Tuning a minibinder against an actinomycete ATPase

The target is an AAA family ATPase from Actinomycetes, or possibly one domain of it. The site combines the edge of a beta sheet, around target residues V107 to L112, with a neighbouring helix bearing target residues V22, L26 and R29.

Target sequence: MAIETGAVVVITGVMASGKSTVAEALCARLPRSAHVRGDVFRRMIASGRVDLPPDADTEAAAQLRLRYRISAMVAEEYARAGFTAVVQDVILGDHLDGYVRSIGRPVYVVVLDPDDDAVAAREAGRG

Starting binder, 64 residues: MKIEFEPDEPFPFKVRAEIDRKDPDELLELLEYAGKRAKKPRSKHKKFAKNSKLVIIIYIKLRN

Folding the sequences together gives this model.
Amino acid sequence: MAIETGAVVVITGVMASGKSTVAEALCARLPRSAHVRGDVFRRMIASGRVDLPPDADTEAAAQLRLRYRISAMVAEEYARAGFTAVVQDVILGDHLDGYVRSIGRPVYVVVLDPDDDAVAAREAGRG
Amino acid sequence: MKIEFEPDEPFPFKVRAEIDRKDPDELLELLEYAGKRAKKPRSKHKKFAKNSKLVIIIYIKLRN
């Protein structure tokens, strides 16, 4: 398959859209895969982490951009090594465009768009 | 599995599909299918794809 030749697969979508389930299942089916969870890079900030919404705070926005930049670098390194890098994060809008442009490997972007009824249920449950 | 190709947008190639949340093999088949179909990008996609970089956008609705 073309995705087995050192590609990056970005699993994105709104919160509670099923990203981790899809990413884990995909990784398990691939012969050589690396699961790049964007939240790991946020948690690596041991002090000074800003958890405010990025559209409400300039430092929060800067840290979000940092997370995306680091995530893309890691994904590209695994892809260069011959793994399928499966990225899991909420990367939307202009951020997605910049993310994809920053990767020098073949990129598949999977945008999860859950059912309207399922979105309402998931938002209530905070999945 | 339902597959629909979308008009050209900011990205060179878009696919819309509906797959079963409980069947990851559908996703793998979709990725392989989309990759094969996207290997021949139109000339208007070259500026966006930068020297033959493959970019595929797949919108997926999970049924379960």

The binder lays its second strand along the sheet edge and its first helix against the target's helix. All structures and changes in binding here are computed, not measured. Each mutant is built on the running best and compared with it.

Q: Does K39R weaken the interaction between binder and target?

A: No, the predicted interaction is essentially unaffected. The lysine, in the binder's first helix, only grazes target A2. Arginine grazes target Y108 too, but forms nothing firm. The running best stands.

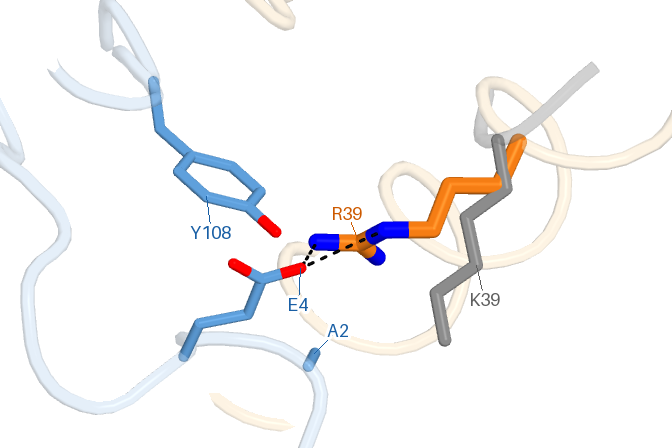
K39R near target A2, E4 and Y108, with the old side chain in gray, the new one in orange and target residues in blue. Throughout, dashed lines are the polar contacts of just the one model drawn; the discussion ignores those that don't recur across predictions.

Q: I60V: keep or toss, binding-wise?

A: Keep; predicted binding improves, making this the running best. Like isoleucine, valine at this strand position rests on target V110 and L112 and makes backbone hydrogen bonds to target V111 and D113. The smaller side chain may fit more comfortably, though these unchanged contacts don't explain the gain.

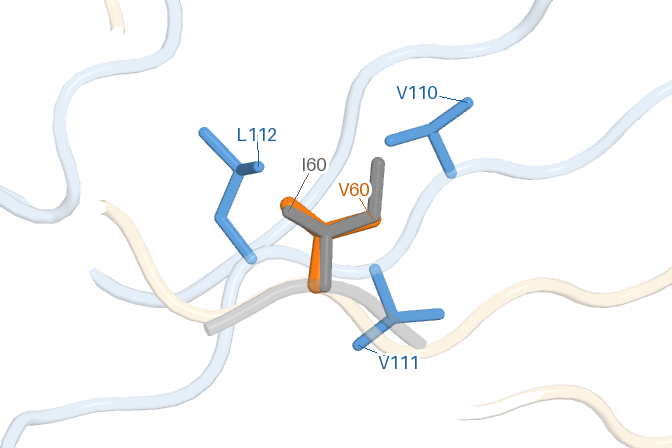
I60V with target V110, V111 and L112.

Q: Could Y59M boost the binder's affinity for the target?

A: No, predicted binding stays level, and the mutation is dropped. Both side chains lie against target V111, suggesting that this strand position doesn't need an aromatic ring.

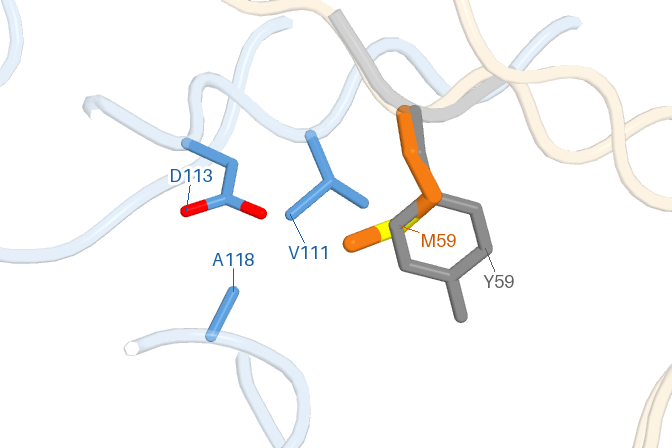
Y59M with target V111, D113 and A118.

Q: Does I57Y plus Y59H weaken the interaction?

A: No, the modelled interaction tightens, and both join the running best. In the binder's strand, tyrosine keeps isoleucine's contact with target V109 and also reaches target L96, while histidine takes over the contact with target V111. Wider hydrophobic coverage could help, but neither mutation is tested alone.

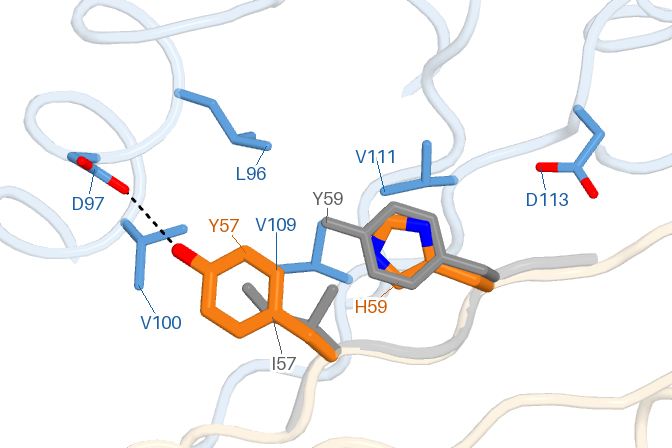
I57Y and Y59H with target L96, V100, V109 and V111.

Q: E26A, K39R and I58F together: keep or toss?

A: Keep; computed binding improves, and all three carry forward. Binder position 58 previously offered only backbone hydrogen bonds to target V109 and V111. Phenylalanine retains them and settles against target Y108 and V110. Binder R39 now hydrogen-bonds to target Y108 and the backbone of target A2, while binder position 26 has no lasting contact either way. Since K39R alone was neutral earlier, the ring is a plausible contributor, but the credit stays shared.

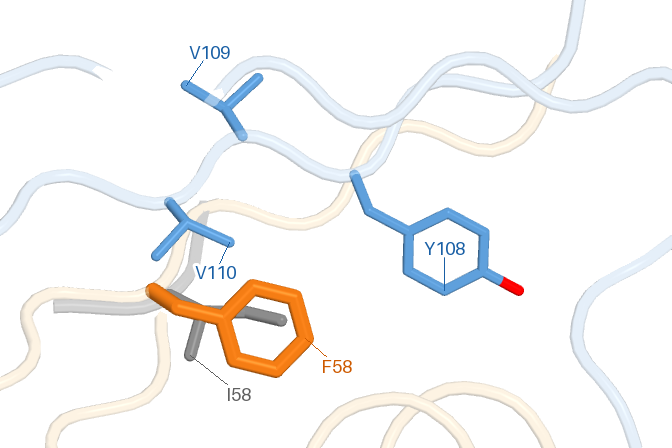
I58F with target Y108, V109 and V110.

Q: Could L54I with F58Y boost affinity?

A: No, predicted binding falls sharply, and both are discarded. Binder position 54, just before the strand, keeps its backbone bond to target V107, and tyrosine meets the same target residues as phenylalanine. The contacts offer little explanation. Burying a hydroxyl may be costly, or the branched isoleucine may sit badly.

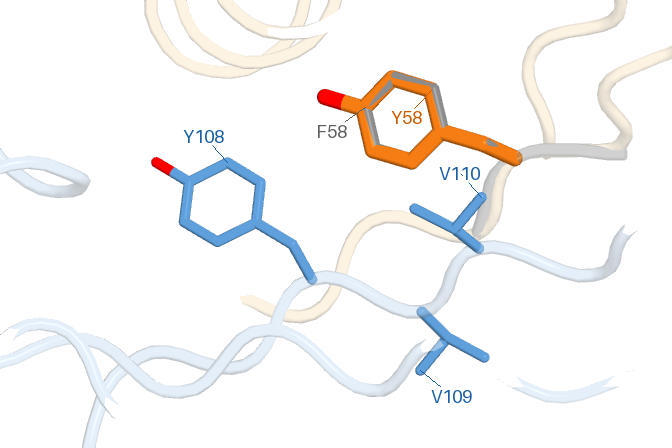
F58Y with target Y108, V109 and V110.

Q: Does I56V weaken the interaction?

A: Yes, it weakens the predicted interaction, so isoleucine stays. Valine preserves the strand's backbone bonds to target V107 and V109 and still touches target Y108. With one carbon fewer, it perhaps fills the space less well.

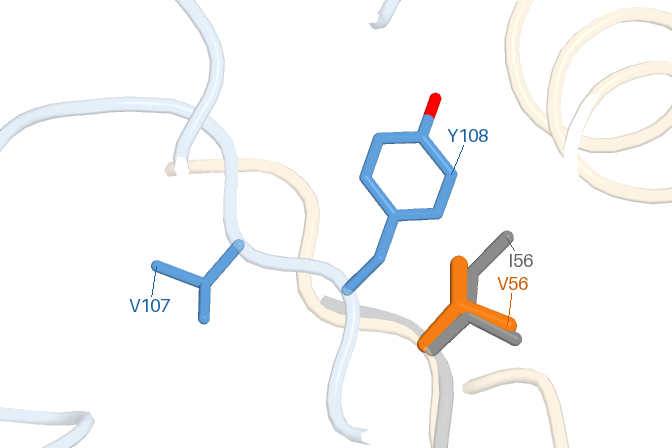
I56V with target V107 and Y108.

Q: E32W with V60N: keep or toss?

A: Toss; predicted binding is far worse, and the binder has no reliable modelled placement. Binder E32, in the first helix, had leaned on target M1, and binder V60 on target V110 and L112. Polar asparagine seems a poor partner for those greasy side chains, though the bulky tryptophan may share the blame.

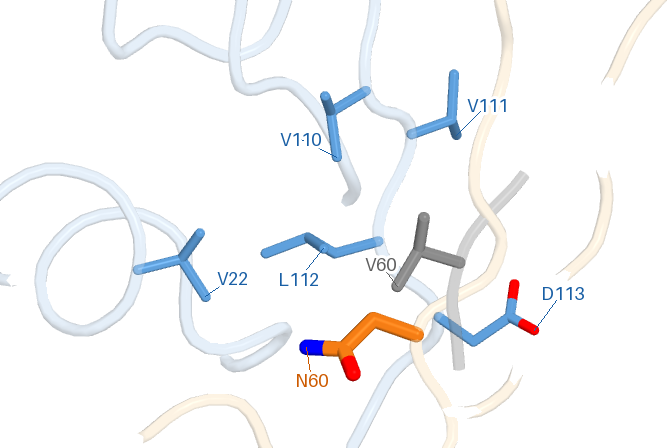
V60N with target V22, V110, L112 and D113.

Q: Could E32M, K53W and V60I together boost affinity?

A: No, they reduce computed binding and are left behind. Methionine trades contact with target M1 for a brush with target I3. In the binder's loop, tryptophan spreads over target G104, R105 and P106 and bonds to the G104 backbone, but loses lysine's hydrogen bonds to the backbone of target V100 and I103. Isoleucine loses touch with target V110. The result fits the earlier preference for valine, without isolating it.

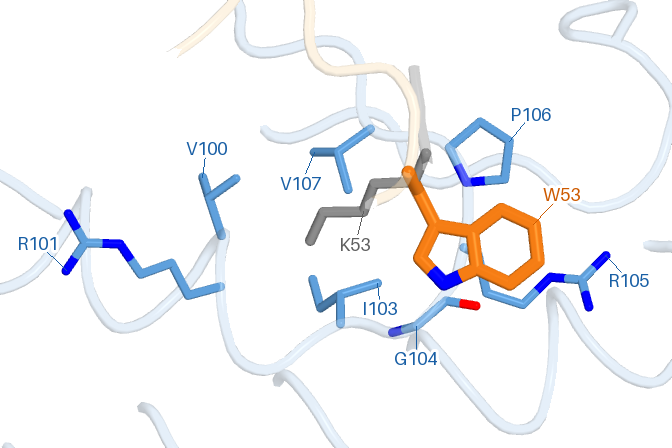
K53W with target V100, I103, G104, R105 and P106.

Q: Does combining K2E, K36E, P41I and L54M weaken the interaction?

A: No, the predicted interaction tightens, giving a new running best. Binder L54 supplied just a backbone bond to target V107, and flexible methionine adds packing against target P106 and Y108. Binder E36 only skims target M1, and binder positions 2 and 41 remain without stable contacts. Methionine is the most visible candidate, but the others could act through charge or helix stability.

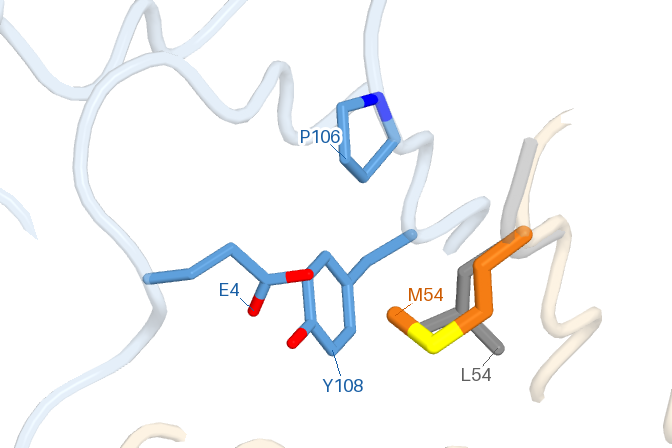
L54M with target E4, P106 and Y108.

Q: L28H, M54I, F58Y and H59L together: keep or toss?

A: Toss; modelled binding worsens greatly. In the binder's helix, histidine keeps leucine's contacts with target L26 and R29 but loses target I3. Isoleucine gives up methionine's packing on target P106 and Y108, while binder positions 58 and 59 keep their partners. I54 and Y58 have now appeared together in two large predicted losses, so either could be responsible.

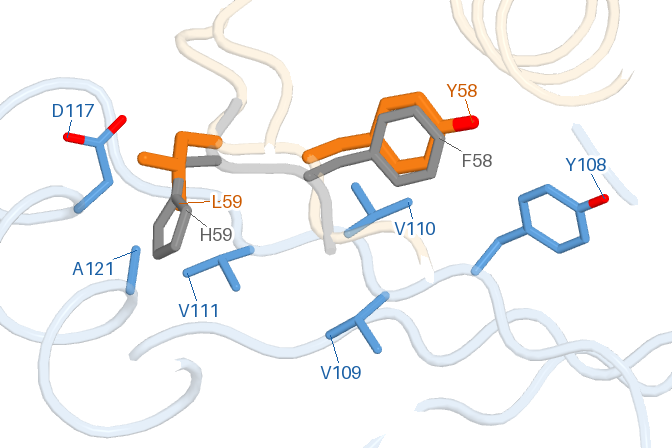
F58Y and H59L with target Y108, V109, V110 and V111.

Q: Could L28F with L31E boost affinity?

A: No, predicted binding drops steeply, with no dependable bound arrangement, so both leucines stay. Binder L28 had covered target I3, L26 and R29, and binder L31 had nestled among target I3, V9, L26 and Y108. Burying a charge there is probably expensive, and phenylalanine may add crowding.

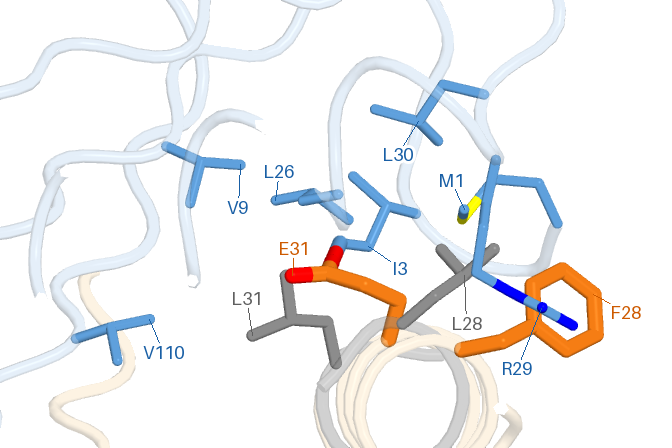
L31E and L28F with target I3, V9, L26 and R29.

Q: Does N64D weaken the interaction?

A: No, computed binding is about the same, and the running best holds. The binder's last residue swaps a faint contact with target D115 for an equally faint one with target A118.

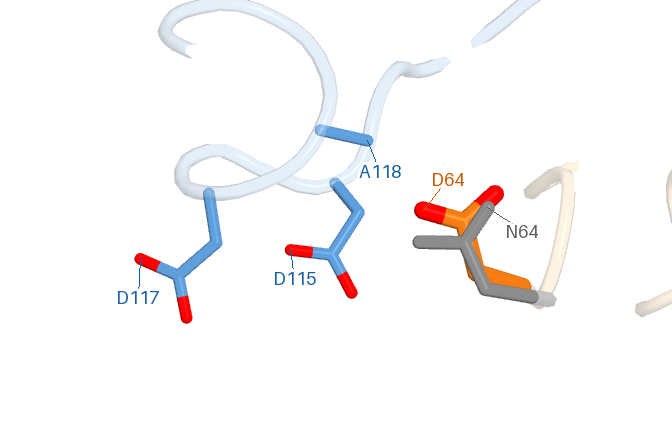
N64D with target D115, D117 and A118.

Q: N64Q: keep or toss?

A: Either; predicted binding is unaffected, so asparagine remains. Glutamine loses the light touch on target D115 and finds no regular partner. This end of the binder appears to matter little.

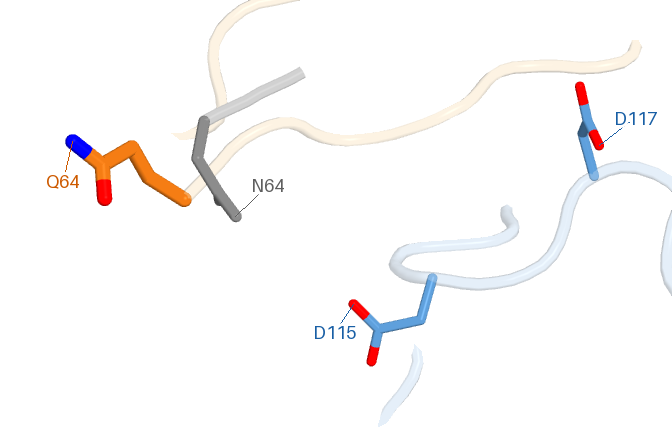
N64Q with target D115 and D117.

Q: Could L31N with E32Y boost affinity?

A: No, predicted binding is much poorer, and the pair is dropped. No trustworthy complex emerges. Asparagine is uncharged but still polar, so it probably suits the hydrophobic pocket around binder L31 badly. Replacing binder E32, which lay against target M1 and A2, may also contribute.

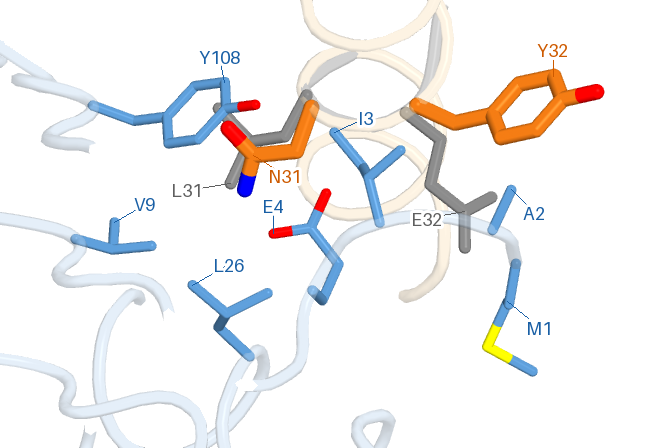
L31N and E32Y with target M1, A2, I3, V9, L26 and Y108.

Q: Does combining L31N, I56V and V60A weaken the interaction?

A: Yes, predicted binding weakens severely, again without a convincing placement, and none is kept. The mutations shrink or polarize side chains that had met the target's I3, V9, L26, Y108, V110 and L112. I56V already hurt alone, and the other two probably compound the loss.

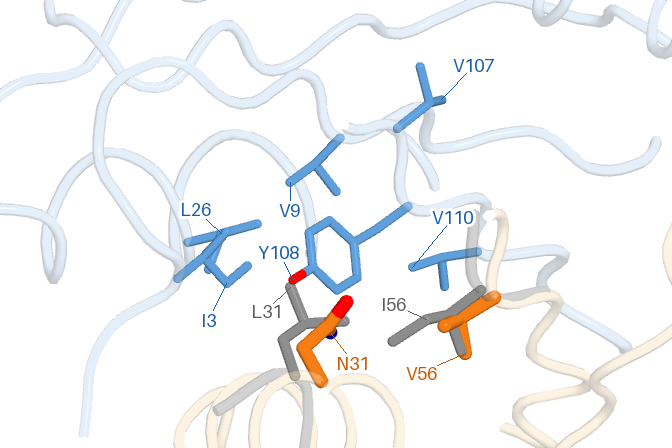
L31N and I56V with target I3, V9, L26, V107 and Y108.

The overall best design carries K2E, E26A, K36E, K39R, P41I, L54M, I57Y, I58F, Y59H and I60V. Its interface is modelled with confidence, and its predicted binding is far better than the starting binder's.

Final binder: MEIEFEPDEPFPFKVRAEIDRKDPDALLELLEYAGERARKIRSKHKKFAKNSKMVIYFHVKLRN

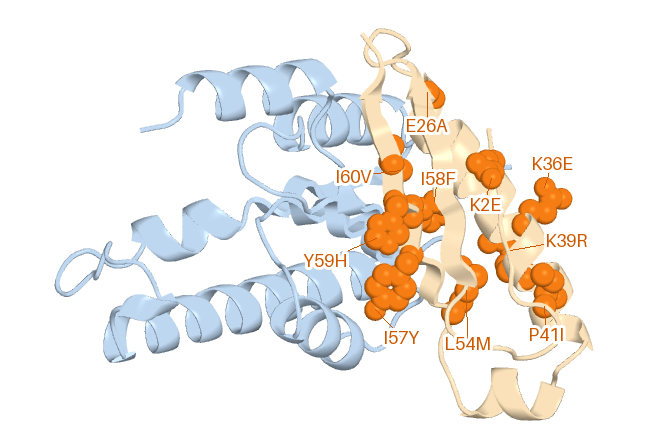
The final complex, with the target in pale blue, the binder in pale orange and side chains that differ from the start as orange spheres.

So what does this target want? The predictions favor a binder strand paired with the backbone of target V107, V109, V111 and D113, with hydrophobic side chains fitted alongside. Single mutations support isoleucine over valine at binder position 56, and valine over isoleucine at 60. Binder M54, Y57 and F58 add packing, though each arrived in company. Binder positions 59 and 64 look more forgiving.

The predictions also favor leucines at binder positions 27, 28 and 31, covering the greasy patch around target L26. At the rim, binder D25 forms a salt bridge with target R29, binder R39 forms one with target E4, and binder K53 hydrogen-bonds to the target backbone. Judging from combined mutants, avoid polar or charged residues at binder position 31, asparagine or alanine at 60, aromatics at 28 or 32, and I54 paired with Y58.